# Nanobody variants against a bacterial Gaf sensor protein

Target, a bacterial Gaf sensor protein: MTTTESISLEEMVLPLVENVLSKEISLDEKLFSICELLQDNVEHFDWVGFYKADPDVEDQLKLGPFVGEPTDHTTIPYGKGICGQVAVSHQTFVSQDVSEEENYISCSNHVQSEIVVPIMKDDRFVAQIDIDSNTKNSISKEKKELLEKICTLLSNEF

Starting nanobody, numbered sequentially along the chain: EVQLVESGGGLVQPGGSLTLSCAASGFTFEFIAMAWYRQAPGKKRELVAGISPFGKTDYMDSVKGRFTISRDNAKNSVYLQMNSLRAEDTAVYYCARMVGKSLRVSEVDHWGQGTLVTVSS

In silico complex, binder last:
Amino acid sequence: MTTTESISLEEMVLPLVENVLSKEISLDEKLFSICELLQDNVEHFDWVGFYKADPDVEDQLKLGPFVGEPTDHTTIPYGKGICGQVAVSHQTFVSQDVSEEENYISCSNHVQSEIVVPIMKDDRFVAQIDIDSNTKNSISKEKKELLEKICTLLSNEF
Amino acid sequence: EVQLVESGGGLVQPGGSLTLSCAASGFTFEFIAMAWYRQAPGKKRELVAGISPFGKTDYMDSVKGRFTISRDNAKNSVYLQMNSLRAEDTAVYYCARMVGKSLRVSEVDHWGQGTLVTVSS
Repeated sequence: MTTTESISLEEMVLPLVENVLSKEISLDEKLFSICELLQDNVEHFDWVGFYKADPDVEDQLKLGPFVGEPTDHTTIPYGKGICGQVAVSHQTFVSQDVSEEENYISCSNHVQSEIVVPIMKDDRFVAQIDIDSNTKNSISKEKKELLEKICTLLSNEF
Repeated sequence: EVQLVESGGGLVQPGGSLTLSCAASGFTFEFIAMAWYRQAPGKKRELVAGISPFGKTDYMDSVKGRFTISRDNAKNSVYLQMNSLRAEDTAVYYCARMVGKSLRVSEVDHWGQGTLVTVSS
């Protein structure tokens, strides 16, 4: 896209992600760089992080690279919280108001909305991106679609 | 609970060297940017050096070429090698855990207790 008035979020962000993925750096450094560019370039992405399927503990997520306030949730059992729910369902979950969620684990007083997108490799759940926003109703369809495309690209890295 | 414990401060003559260490615990150290700040008497706390989780560094101009920040993720530790020390380097040095990508003081969410460095003949 060359016009400044119609550049989509995908057109702005996806080339940056592809540039990161092209580098000869570790998976964790790629994931960290993606957290940075998402927080920098997407409005209302206040905490951006990855949880991986824990290699040492079955049915548990382990915190990977992130940007934003550090969290006490360094491991999360499958089924617990929104992140644990997505680890089981393997489907994107969007909450535009976390106070309405029965299975929400409070990470911070400031979080108002959340999206979690699974990363699937050969039909296996390997990781997920978790994005918290301090703004209700901030997870647009465009943001969801961008994140799903990024997670599809990331599957090739696992 | 987050803990940052600095060590290695002391009295040193101009031109001398010191290595400061910061032992971190209570958080996932390997994914978090760390920094050293310092505060001289009567002055505001100022950035000395920062280091990303993956080893990219940044320095204030007055210490470039003399100070080196490094980290050891296996030991949950951050270091500041200080060479060619000058009287103006006299300060309490603080280890800092960063929440943001800028190295502004407002982006620090936890401070160590500090270690005093005195450069005096």

All structures and binding outcomes here are computational predictions, and none has been measured.

## 1. p.Ile32Pro

The mutation p.Ile32Pro, in the binder's CDR1, makes the modelled interaction weaker than in the starting design. Ile32 rests against target Phe66 and Pro70, whereas the proline variant cannot be placed reliably. Proline may give up that hydrophobic contact or distort the loop by restricting its backbone.

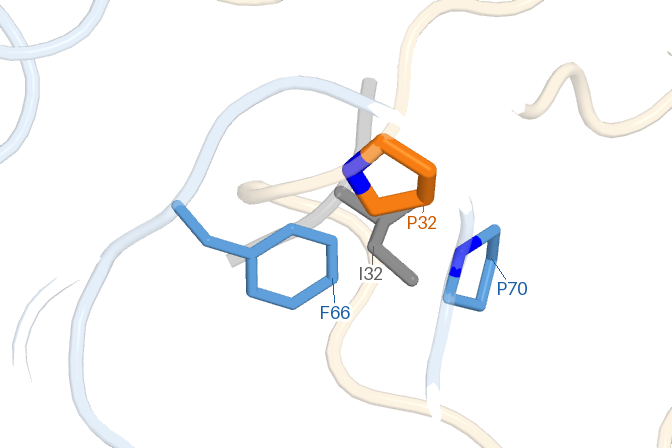
The binder's p.Ile32Pro, with the old side chain in gray, the new one in orange, and target Phe66 and Pro70 in blue. In every panel, a dashed line is a polar contact in that particular model; some don't hold up in repeat predictions, and the text doesn't count them.

## 2. p.Arg97Thr

In CDR3, p.Arg97Thr is computed to be unfavorable. The binder's Arg97 lies against target Pro70, and threonine yields no dependable binding geometry. Arginine's long hydrocarbon stem can serve as a packing surface, which threonine is probably too short to replace.

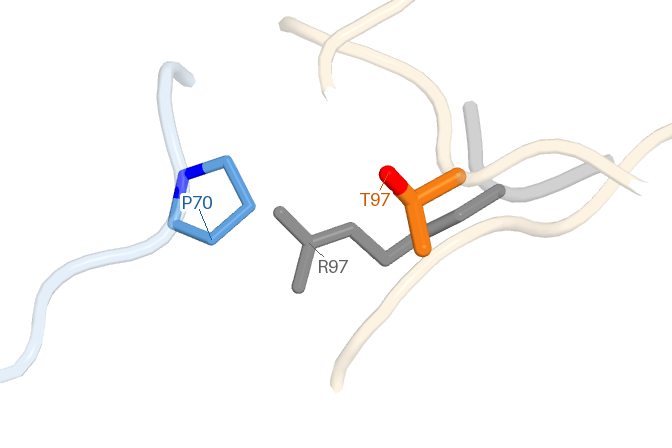
The binder's p.Arg97Thr beside target Pro70.

## 3. p.Lys101Tyr

With p.Lys101Tyr, also in CDR3, the modelled interaction gets weaker. Lys101 touches target Glu36, hydrogen-bonds to Gln39 and forms a salt bridge with Asp40. The variant's placement is uncertain, but a neutral tyrosine cannot supply the positive charge that seems to suit this acidic patch.

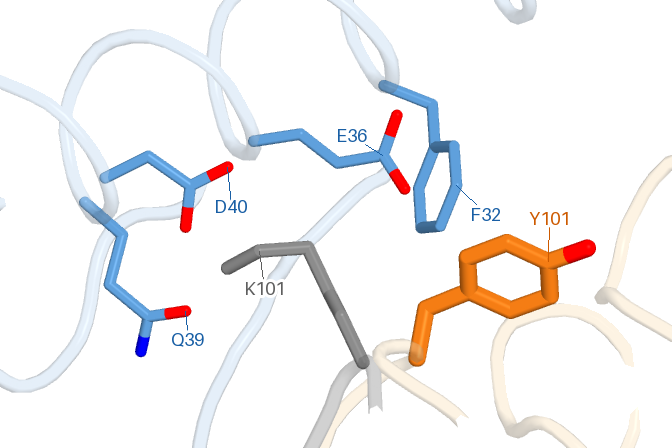
The binder's p.Lys101Tyr with target Phe32, Glu36, Gln39 and Asp40.

## 4. p.Asp109Ser

The CDR3 mutation p.Asp109Ser is computed to be unfavorable, so the starting design remains the running best. Asp109 only grazes target Pro70, and no convincing complex emerges with serine. So marginal a contact does not explain the loss.

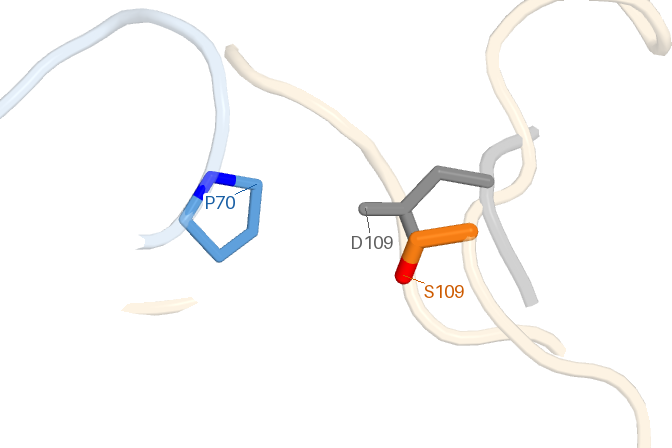
The binder's p.Asp109Ser near target Pro70.

## 5. p.Ala33Tyr

The modelled interaction gets stronger with p.Ala33Tyr in CDR1, and this variant becomes the running best. Ala33 has no consistent contact with the target. Tyr33 packs against target Phe32 and hydrogen-bonds to Glu36. Tyrosine appears to suit this mixed helical surface because it offers a ring to the aromatic residue and a hydroxyl to the acidic one.

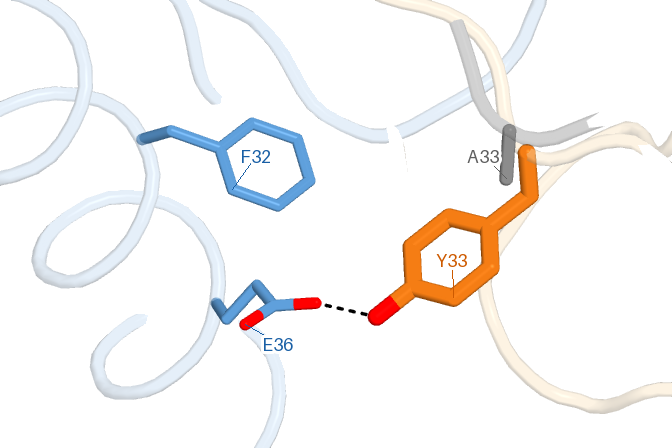
The binder's p.Ala33Tyr with target Phe32 and Glu36.

## 6. p.Ile32Val and p.Tyr33Leu

Together, the CDR1 mutations p.Ile32Val and p.Tyr33Leu make the modelled interaction much weaker. In the running best, Ile32 contacts target Phe66 and Pro70, while Tyr33 engages target Phe32 and Glu36. The double variant has no trustworthy pose. Valine has less reach than isoleucine, and leucine lacks tyrosine's ring and hydroxyl. Either could matter, and their effects cannot be separated.

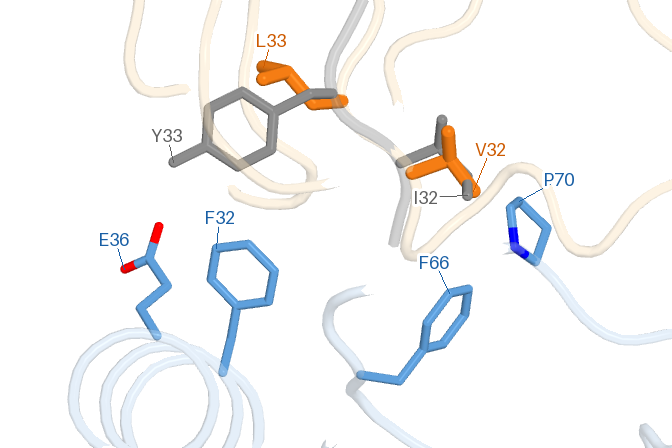
The binder's p.Ile32Val and p.Tyr33Leu with target Phe32, Glu36, Phe66 and Pro70.

## 7. p.Phe54Met

In CDR2, p.Phe54Met is computed to be strongly unfavorable. The binder's Phe54 lies against target Asp28, Glu29 and Phe32; with methionine, the prediction does not settle on a binding mode. Both side chains are hydrophobic, so this helical surface probably prefers a broad, rigid ring to a flexible chain.

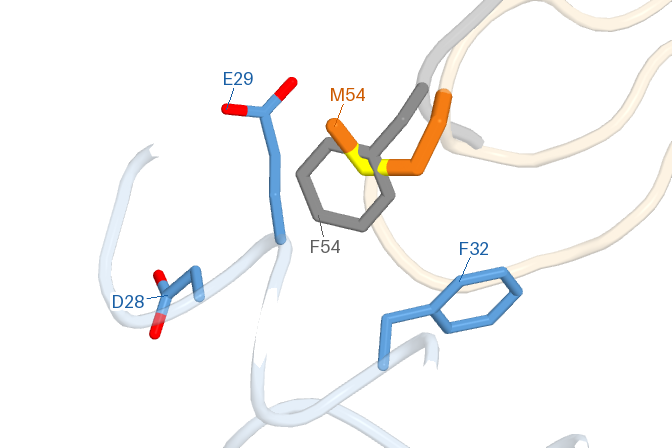
The binder's p.Phe54Met with target Asp28, Glu29 and Phe32.

## 8. p.Phe31Ser

The modelled interaction becomes far weaker with p.Phe31Ser in CDR1. Phe31 covers Gly64, Pro65 and Phe66 on a target strand, and the serine variant cannot be positioned with confidence. Because glycine leaves the backbone accessible, a large ring can lie close to such a strand. Small, polar serine would presumably leave it uncovered.

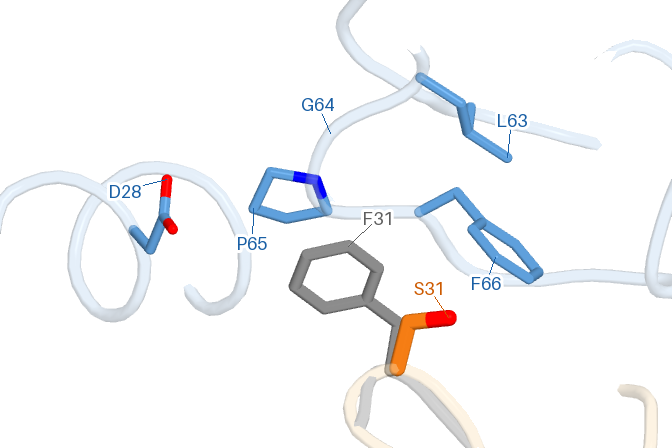
The p.Phe31Ser variant laid onto the earlier design's pose, with target Asp28, Leu63, Gly64, Pro65 and Phe66.

## 9. p.Thr28Leu and p.Lys56Arg

Combining p.Thr28Leu in CDR1 with p.Lys56Arg in CDR2 is computed to be favorable, and both join Tyr33 in the running best. Thr28 only brushes target Thr74, whereas Leu28 packs against both Leu63 and Thr74. Lys56 hardly meets target Glu36, whereas Arg56 forms a salt bridge with it.

Added hydrophobic packing and better charge pairing are both plausible causes, but neither mutation is tested alone. The gain comes despite the binder's Glu30 now lying near target Asp28, another negative charge.

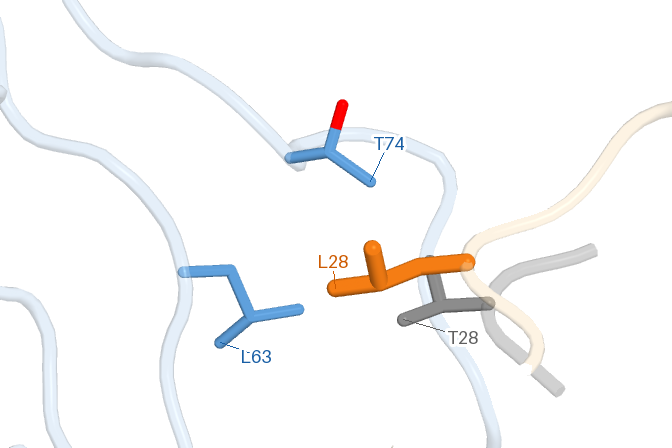
The binder's p.Thr28Leu with target Leu63 and Thr74.

## 10. p.Phe31Leu

Back in CDR1, p.Phe31Leu weakens the modelled interaction. Leu31 keeps phenylalanine's contacts with target Gly64, Pro65 and Phe66 and adds Leu63, while binder Glu30 is no longer close to target Asp28. These changes look helpful and do not explain the result. Taken with the serine variant, the loss suggests that the aromatic ring itself matters.

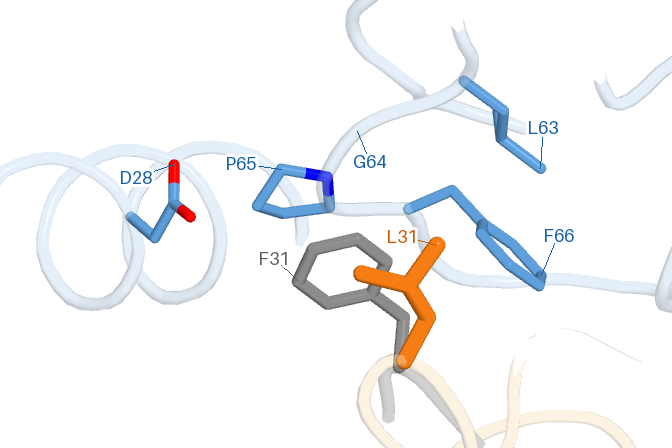
The binder's p.Phe31Leu with target Asp28, Leu63, Gly64, Pro65 and Phe66.

## 11. p.Pro53Tyr

The CDR2 mutation p.Pro53Tyr is computed to be unfavorable. Pro53 sits against target Phe32, but Tyr53 finds no lasting partner. Elsewhere, binder Phe31 gains contact with target Phe32, binder Leu28 loses target Leu63, and binder Glu30 separates from target Asp28. The bulky tyrosine may shift an interface that compact proline fits well.

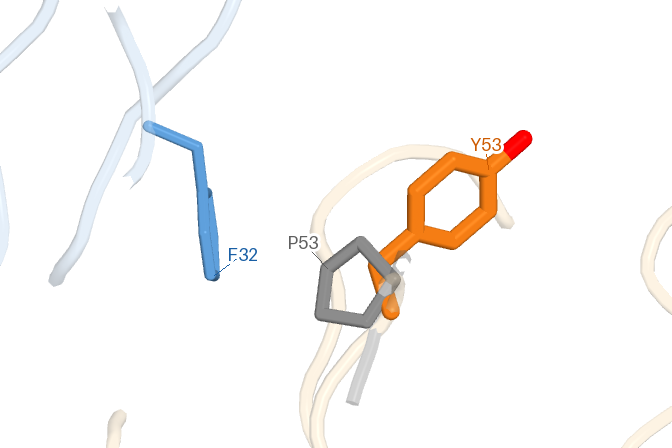
The binder's p.Pro53Tyr with target Phe32.

## 12. p.Arg97Ile

With p.Arg97Ile in CDR3, the modelled interaction gets weaker. Arginine's packing against target Pro70 dwindles to a glancing touch. Binder Asp109 now packs against that proline, and binder Val99 gains a backbone-to-backbone hydrogen bond with target Gly68, but these apparently do not compensate. Isoleucine and threonine are both shorter, uncharged and beta-branched, so length, charge or shape could explain the preference for arginine.

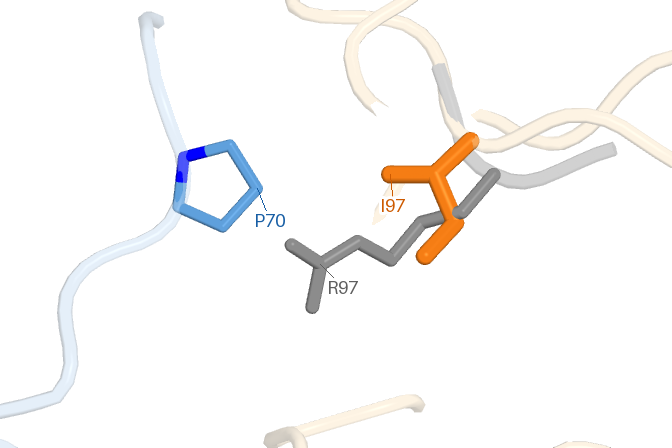
The binder's p.Arg97Ile beside target Pro70.

## 13. p.Ser52Ala

In CDR2, p.Ser52Ala is computed to be favorable and is carried into the running best. Neither serine nor alanine makes steady contact with the target, so the contacts offer no explanation. An indirect effect on the loop bearing the binder's Pro53 and Phe54 is one possibility.

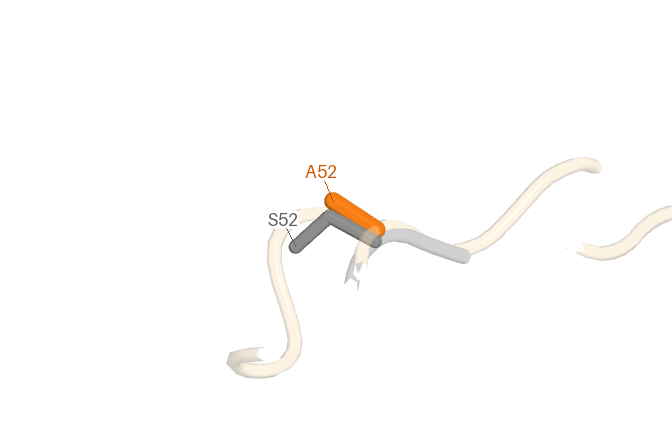
The binder's p.Ser52Ala, with no target residue close enough to be drawn.

## 14. p.Met98Tyr

The CDR3 mutation p.Met98Tyr leaves the modelled interaction much weaker. Met98 has no stable target contact, and Tyr98 only skims target Pro70. Binder Val99 gains a hydrogen bond between its backbone and that of target Glu69, and binder Lys101 gains packing against target Glu36 and Gln39. These additions do not account for the loss; the larger side chain may disturb the loop's own structure.

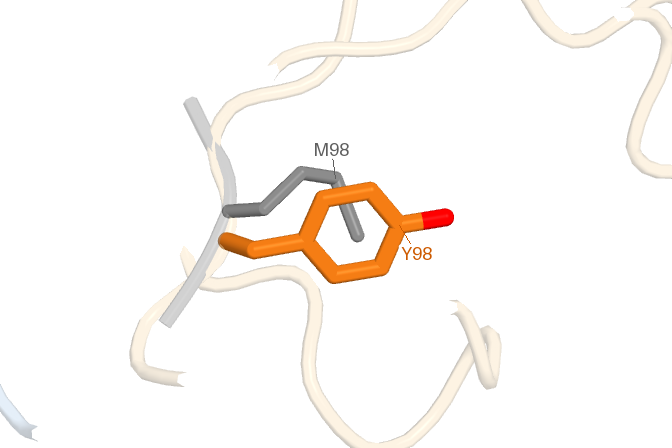
The binder's p.Met98Tyr, with no target residue near enough to appear.

## 15. p.Phe54Val and p.Val99Ala

Pairing p.Phe54Val in CDR2 with p.Val99Ala in CDR3 is computed to be strongly unfavorable. Beforehand, Phe54 covers target Asp28, Glu29 and Phe32, and Val99 lightly touches target Gly68, Glu69 and Pro70. Afterward, no reliable arrangement is predicted. Loss of the ring is a likely contributor, given the result of p.Phe54Met, but the share due to each mutation is unknown.

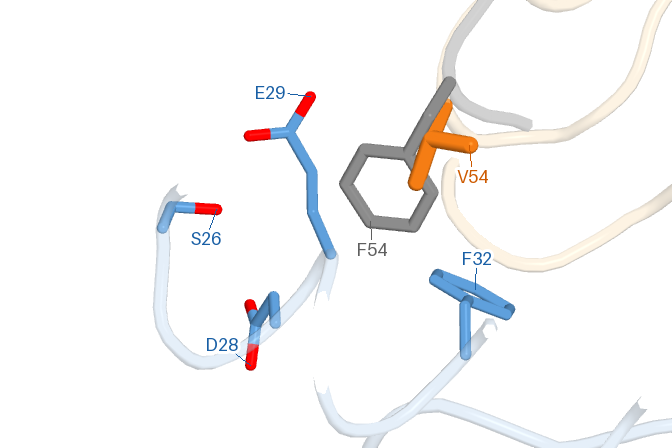
The binder's p.Phe54Val with target Ser26, Asp28, Glu29 and Phe32.

## The overall best design

Variant 13 ranks highest, carrying p.Thr28Leu, p.Ala33Tyr, p.Ser52Ala and p.Lys56Arg. Its modelled interaction is much stronger than that of the starting design, and its interface is predicted with moderate confidence.

Final sequence: EVQLVESGGGLVQPGGSLTLSCAASGFLFEFIYMAWYRQAPGKKRELVAGIAPFGRTDYMDSVKGRFTISRDNAKNSVYLQMNSLRAEDTAVYYCARMVGKSLRVSEVDHWGQGTLVTVSS

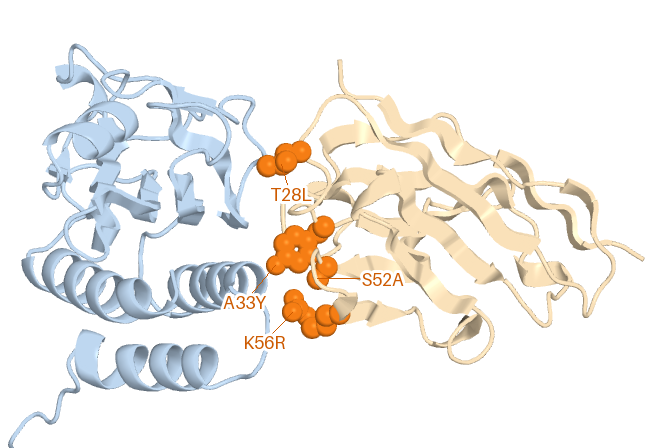
The whole final complex, with the target in pale blue, the binder in pale orange, and side chains that differ from the start as orange spheres.

## What this target wants from a binder

Along the target's strand and loop from Leu63 to Pro70, the predictions favor close packing. The binder supplies an aromatic Phe31 over target Gly64 to Phe66, a hydrophobic Ile32 against target Phe66 and Pro70, and a long Arg97 against that same proline.

On the target's helical face, they favor rings and positive charge. Binder Tyr33, Pro53 and Phe54 gather around target Phe32, with Tyr33 also hydrogen-bonding to target Glu36, while binder Lys101 pairs with target Asp40. Binder Leu28, on target Leu63, and binder Arg56, on target Glu36, are supported only as a pair. Binder Ala52 is favored without steady contact.

The predictions argue against removing the binder's aromatic rings at 31 and 54, shortening Arg97, placing proline at 32 or serine at 109, and introducing tyrosine at 53, 98 or 101. They also show that extra contacts alone need not make the modelled interaction stronger.